The starting design is a 68-residue minibinder that rests its second helix against the target, a HEPN domain-containing protein from Betaproteobacteria. Every structure and binding outcome here is computed by a model, and none is measured.

Target sequence: MAANDRDRKIKKEEGMNPASGAPQLPAPTGAIPPGPPSAPSVHYVEAARRHMADANSLLASSRSANAGQLYGFVAECGLKALLVACGVPADPNGEIPKDHRFRQHMPVLPDRIVTEGHLIPDSSRAGQYLTSLAHLGKFSDWLIEHRYWRKTALPLPSVTAWKTAAEEILQMVDKAKQDGVLA

Starting binder sequence: SFEEYWERLQKLAEKAESGNSSLSEEEKEEFLQLALILQYEYSKNDKPPVSDEEFEKGIQFVLKLFSR

Computed backbone of the complex, before any changes:
């Protein structure tokens, strides 16, 4: 929350460099100090929103095969955003650690959350948001392996249900941001 | 199973309605987890053993407990 006026260190640049030396030709420039560390690479909310926008664009162009995959990624990212907001750890890259029980792909992640939800650190809060997801089970026929499948083998009729479920997840994320649970 | 979870939800709902409505914190968490499990299982493509109307009524009661 709120920009912390604790601050930014206000650095006075009043270190007056006296005109103590005769001007010199600049030495070849030495290395510029590295800038501040960059932000973590993982941002689950941003990724979820990007996937949703791209999935909707693909679906509008009748490209439901890849749209369907991206709706599953929306769900994975949105659920992970909520989990971290409810106390599941994130490593310095912003990612749920590799060995964590909730570091899972679709379709396993919803099932894990549902059956092991008591292991979420703030499980009561997480549950209150998660029960807004009336269609989470629609991802039960979604598979990460679909990314390798020919189009004729894909469950293309399910894509509309996946879209609906993904929309609910982003609405949940929006509500959690509105409530101050998500940054 | 769905039937077992559904029966437990109904028993907790009856307890909450009977005037002994002080569910413990553990019972409130169980209620919430049962609702989550039941919504997830109901929304799969399987055909659960209760009607849509009956299911919605049961789940609506749980959700109202947590909106107070």

The binder's Leu32, Leu36 and Ile37 lie against a helical patch of the target that includes Val114, Gly127, Leu130 and Thr131, while its Tyr40 reaches across Pro110, Asp111, Val114, Leu136 and Gly137. Binder residues Glu29, Gln39 and Ser43 make hydrogen bonds, and Lys44 follows in a loop. Each step changes the current lead, the best design so far, at binder positions.

Does Tyr40His+Lys44Gln make this a weaker binder? Yes, it is predicted to be far weaker, and the changes are dropped. Tyr40 covered a largely nonpolar patch and Lys44 touched the target's Gly137 and Ser140, but the variant cannot be placed reliably. The smaller, more polar histidine may cover that patch poorly, though the two effects cannot be separated.

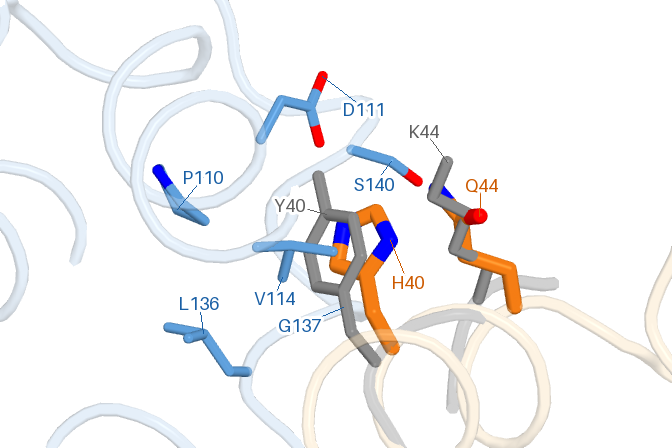
Tyr40His+Lys44Gln near the target's Pro110, Asp111, Val114, Leu136, Gly137 and Ser140, with old side chains gray, new ones orange and target residues blue. Throughout, dashed lines are the polar contacts of just the one model drawn; the discussion ignores those that don't recur across predictions.

Is the Tyr42His variant worse at binding than the current lead? No, it is predicted to be about equivalent, and the lead stays. Neither ring at this second-helix position keeps a lasting contact with the target, which probably explains the tolerance.

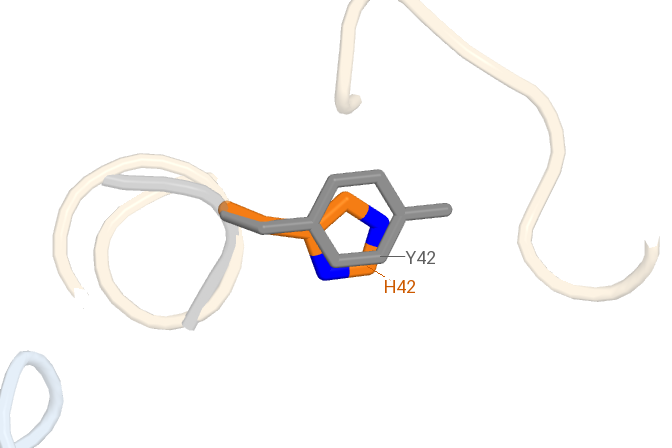
Tyr42His, with no target residue near enough to draw.

Is it true that Leu32Asn+Lys44Ala would impair recognition of the target? No, predicted recognition holds steady, and the pair is not kept. Leu32 touched the target's Ser124, Gly127 and Gln128, whereas asparagine reaches only Gly127. Ala44 keeps Gly137 but loses Ser140, and the binder's Ser43 trades its backbone hydrogen bond to Lys138 for packing against Gly137. Neither long side chain seems essential here.

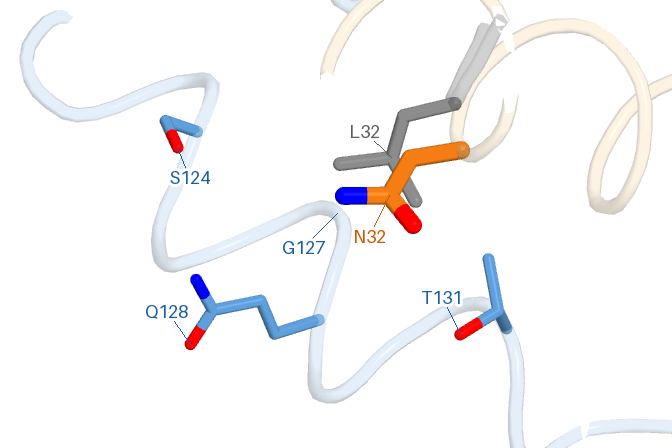
Leu32Asn beside the target's Ser124, Gly127, Gln128 and Thr131.

With Glu29Lys+Lys44Tyr, does the binder become less sticky toward the target? Yes, far less in the prediction, so both are discarded. No dependable binding pose emerges. The changes reverse the charge of a residue that hydrogen-bonded to the target's Ser123 and put a bulky ring where lysine met Gly137 and Ser140. Either could be responsible.

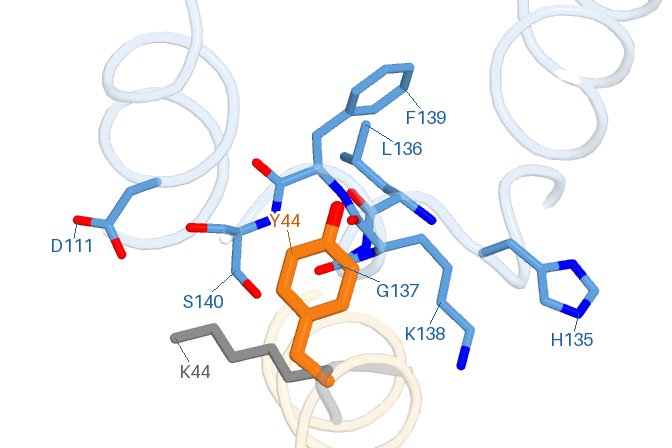
Lys44Tyr, overlaid on the earlier pose, near the target's Asp111 and His135 through Ser140.

Does Leu32Val impair binding? No, modelled binding is left about intact, and the lead is unchanged. The shorter valine keeps only the target's Gly127. Elsewhere, the binder's Glu29 loses its bond to Ser123 and its Gln33 gains contact with His118, which may even things out.

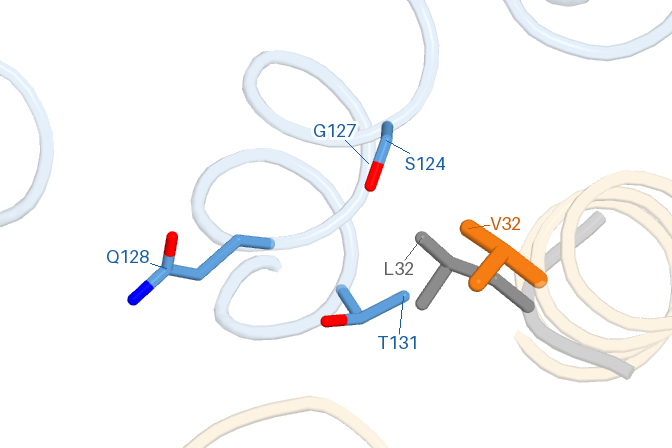
Leu32Val beside the target's Ser124, Gly127, Gln128 and Thr131.

Does Ser43Ala enhance binding? No, predicted binding is essentially unaltered, and serine stays. Alanine cannot make serine's hydrogen bond to the backbone of the target's Gly137, but it nestles against His135 and Gly137 and retains the main-chain bond to Lys138. The hydroxyl appears dispensable.

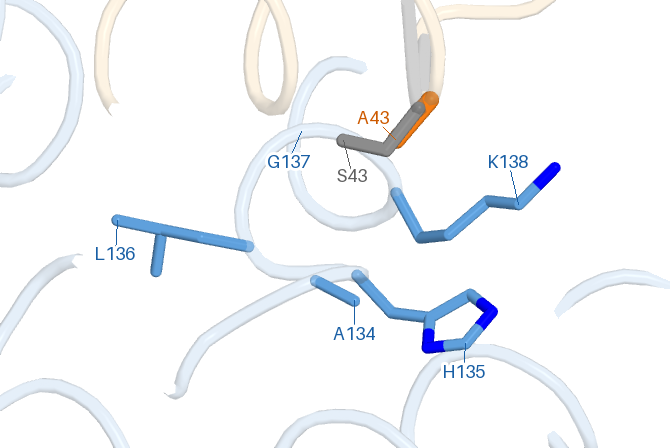
Ser43Ala beside the target's Ala134 through Lys138.

Does Phe55Ile make this a weaker binder? No, a stronger one by prediction, and it becomes the current lead. Neither residue at this third-helix position steadily touches the target. Yet the binder's Tyr40 gains a hydrogen bond to the backbone of Asp111, Lys44 a salt bridge to Asp111, and Asn45 a hydrogen bond to Lys138, while the Glu29–Ser123 and Lys44–Ser140 contacts lapse. Repacking within the binder may adjust how it sits.

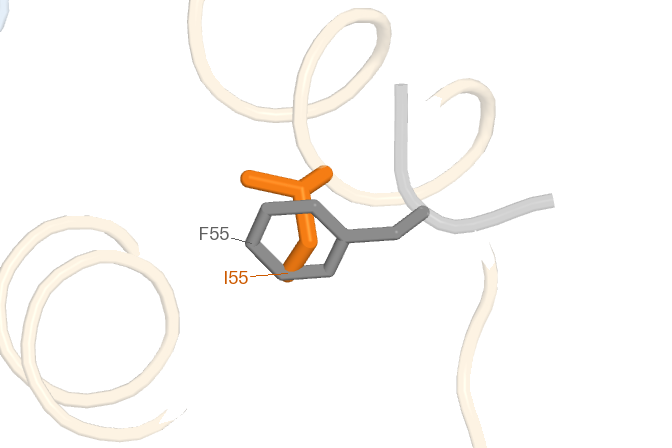
Phe55Ile, with no target residue within drawing range.

Is the Ile37Thr variant worse at binding than the current lead? Yes, it is predicted to be worse and is set aside. Isoleucine lay against the target's Val114, which the smaller, polar threonine only grazes. The binder's Leu36 also loses Gly127 and its Asn45 loses Lys138, although Glu29 regains Ser123. Val114 seems to need a larger nonpolar partner.

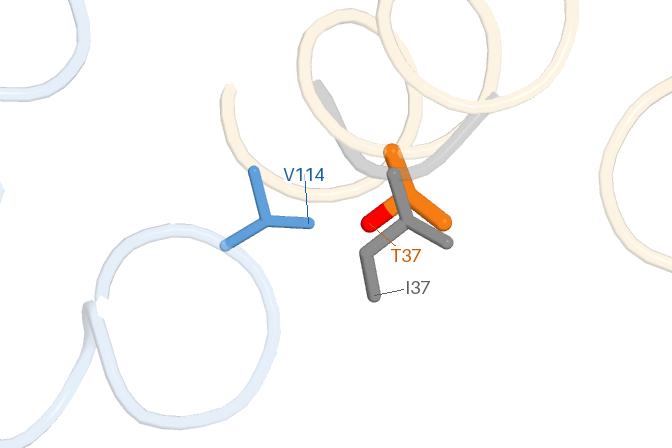
Ile37Thr beside the target's Val114.

Would Glu29His+Gln39Asn impair recognition? Yes, predicted recognition falls sharply, and neither change is kept. His29 sits against the target's Ser124, which glutamate only brushed. Gln39 hydrogen-bonded to the backbone of Thr131 and touched Ala134, but the shorter asparagine bonds to the backbone of Leu133 instead. The Tyr40 hydrogen bond and Lys44 salt bridge to the target's Asp111 also disappear.

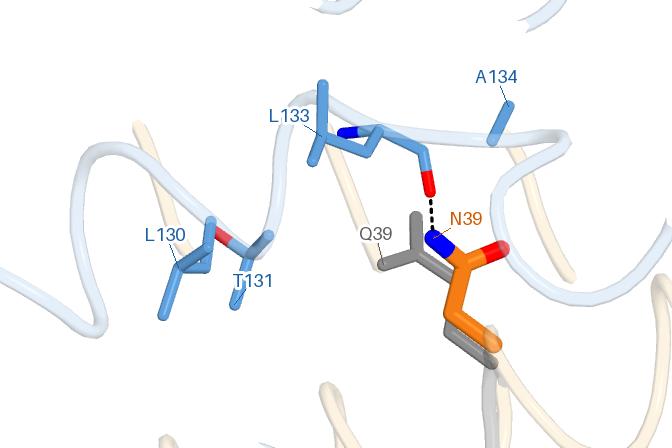
Gln39Asn beside the target's Leu130, Thr131, Leu133 and Ala134.

With Gln39Asn alone, does the binder become less sticky? Yes, it is computed to be much less sticky, so glutamine stays. Asparagine merely skims the target's Thr131, Leu133 and Ala134, with no hydrogen bond. It carries the same amide on a chain one carbon shorter, which suggests that reach to the Thr131 backbone matters. This change could by itself account for the previous step's loss.

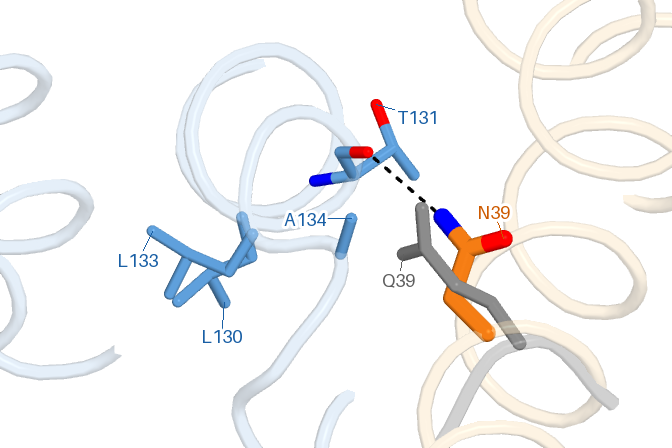
Gln39Asn as a single change, near the target's Leu130, Thr131, Leu133 and Ala134.

Does Tyr40Thr+Phe66Asn impair binding? Yes, severely in the model, and the pair is rejected. Tyr40 spanned the patch around the target's Val114 and Leu136 and bonded to Asp111, while Phe66, on the third helix, leaned on Gln128. With small polar residues replacing both rings, no trustworthy pose is found. Lost surface coverage is a likely cause, but neither change is isolated.

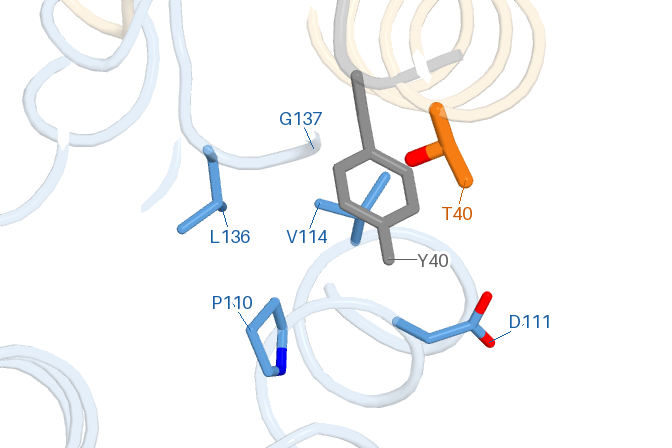
Tyr40Thr, overlaid on the earlier pose, near the target's Pro110, Asp111, Val114, Leu136 and Gly137.

Does Leu32His+Leu36His enhance binding? No, it greatly reduces predicted binding, and the leucines remain. Leu32 met the target's Ser124 and Gly127, and Leu36 met Gly127, Leu130 and Thr131. The variant has no convincing pose, perhaps because rigid polar rings fit badly against this helix. Position 32 accepted asparagine earlier, so suspicion leans toward position 36, without proof.

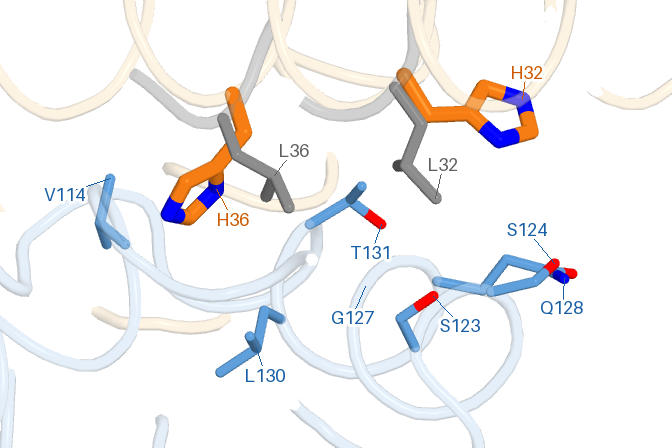
Leu32His+Leu36His, overlaid on the earlier pose, near target residues including Ser124, Gly127, Leu130 and Thr131.

Does Glu29Ala+Val62Asn make this a weaker binder? Yes, weaker by prediction, and it is not carried forward. Glu29 and Val62 only brushed the target's Ser124 and Thr131, respectively, and their replacements hold no contact. The binder's Leu36 loses Gly127 and its Phe66 loses Gln128, despite new backbone bonds to the target from Gln33 and Gln39. Asparagine may unsettle the third helix's packing, though the cause is uncertain.

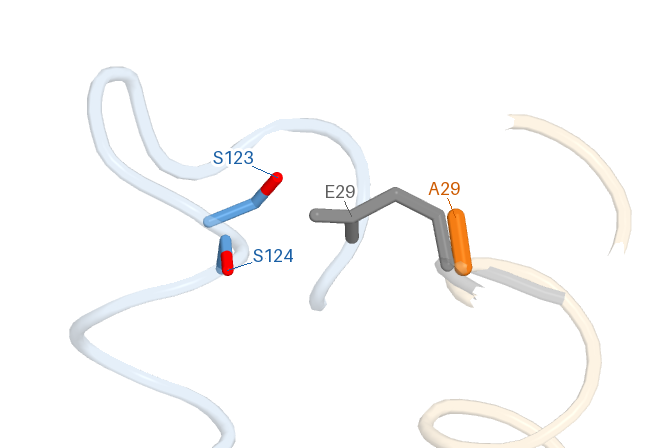
Glu29Ala near the target's Ser123 and Ser124.

Is Leu32Val, now made alongside Ile55, worse at binding than the current lead? Yes, this time it is predicted to be worse, and leucine stays. Valine again keeps the target's Gly127 and loses Ser124. Now the binder's Leu36 also slips off Gly127, and new contacts from Lys44 to Ser140 and Asn45 to Asp141 apparently do not compensate. Tolerance at position 32 seems to depend on the rest of the design.

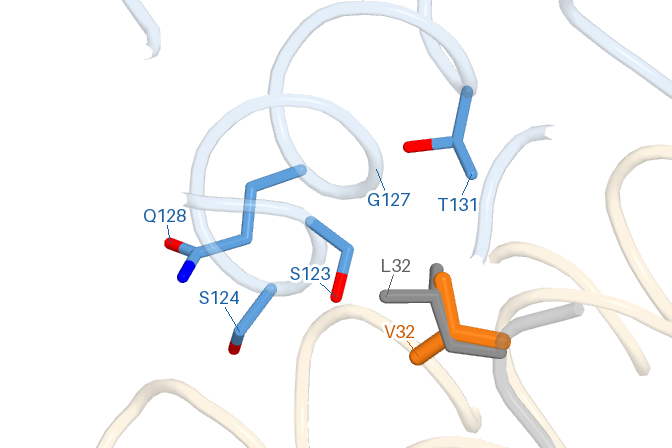
Leu32Val near the target's Ser123, Ser124, Gly127, Gln128 and Thr131.

Is it true that Asp52Glu+Lys64Glu would impair recognition? No, predicted recognition improves greatly, and this becomes the current lead. Neither third-helix position has steady target contact before or after. The binder's Leu63 now settles against the target's Gln128 and Thr131, even as the Lys44–Asp111 salt bridge is lost and the binder's Lys47 nears the like-charged Lys138. The third helix may be better seated, but the contacts do not show why, or which change matters.

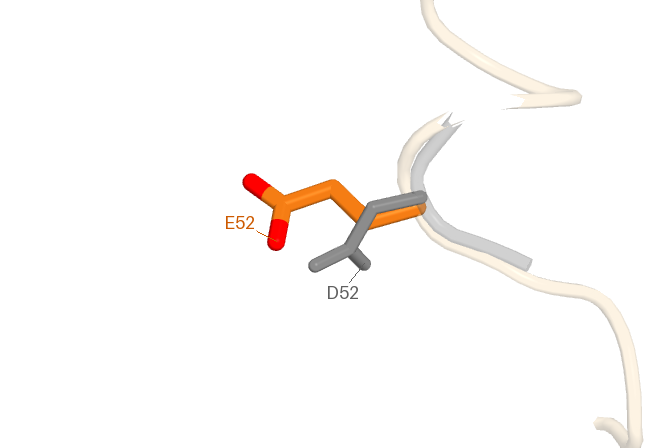
Asp52Glu, with no target residue close enough to show.

With Glu29Asp+Gln39Asn, does the binder become less sticky? Yes, far less by prediction, and the lead stands. Asp29 grazes the target's Ser124 just as glutamate did. Asn39 again exchanges the Thr131 backbone bond and Ala134 contact for a bond to the Leu133 backbone, and the binder's Leu63 loses Thr131. Given its effect alone, Gln39Asn is the likelier cause.

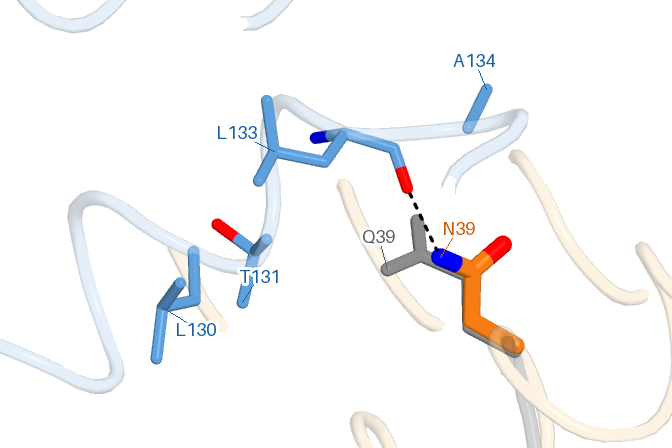
Gln39Asn with the target's Leu130, Thr131, Leu133 and Ala134.

The best design overall carries Asp52Glu+Phe55Ile+Lys64Glu. It is predicted to bind far better than the start, with a confidently modelled interface.

Final binder sequence: SFEEYWERLQKLAEKAESGNSSLSEEEKEEFLQLALILQYEYSKNDKPPVSEEEIEKGIQFVLELFSR

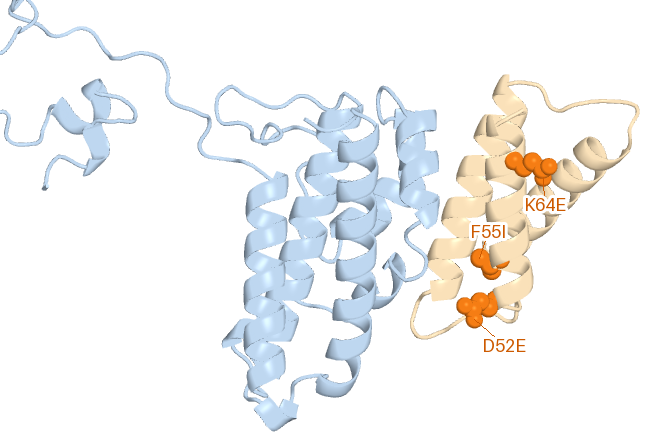
The final complex, with the target pale blue, the binder pale orange and the changed side chains as orange spheres.

For this target, the predictions favor a second helix with nonpolar bulk and precisely placed hydrogen bonds. The clearest preferences are glutamine at binder position 39, long enough to reach the target's Thr131 backbone, and isoleucine at 37 against Val114. They also favor keeping Leu32 and Leu36 along the target helix around Gly127, and Tyr40 across the Val114 and Leu136 patch, bonded to Asp111. The evidence for Leu36 and Tyr40 comes only from paired changes.

The third helix adds nonpolar support, with Ile59, Leu63 and Phe66 covering the target's Gln128 and Thr131. Both predicted gains come from positions on this helix with no steady target contact, so such positions deserve attention. Binder positions 42, 43 and 44 tolerate histidine, alanine and alanine, respectively, at least in the starting design.

The predictions argue against shortening Gln39, putting smaller polar residues at 37 or 40, placing histidines at both 32 and 36, or combining Lys29 with Tyr44. They also caution against assuming that a change harmless in one design stays harmless in the next.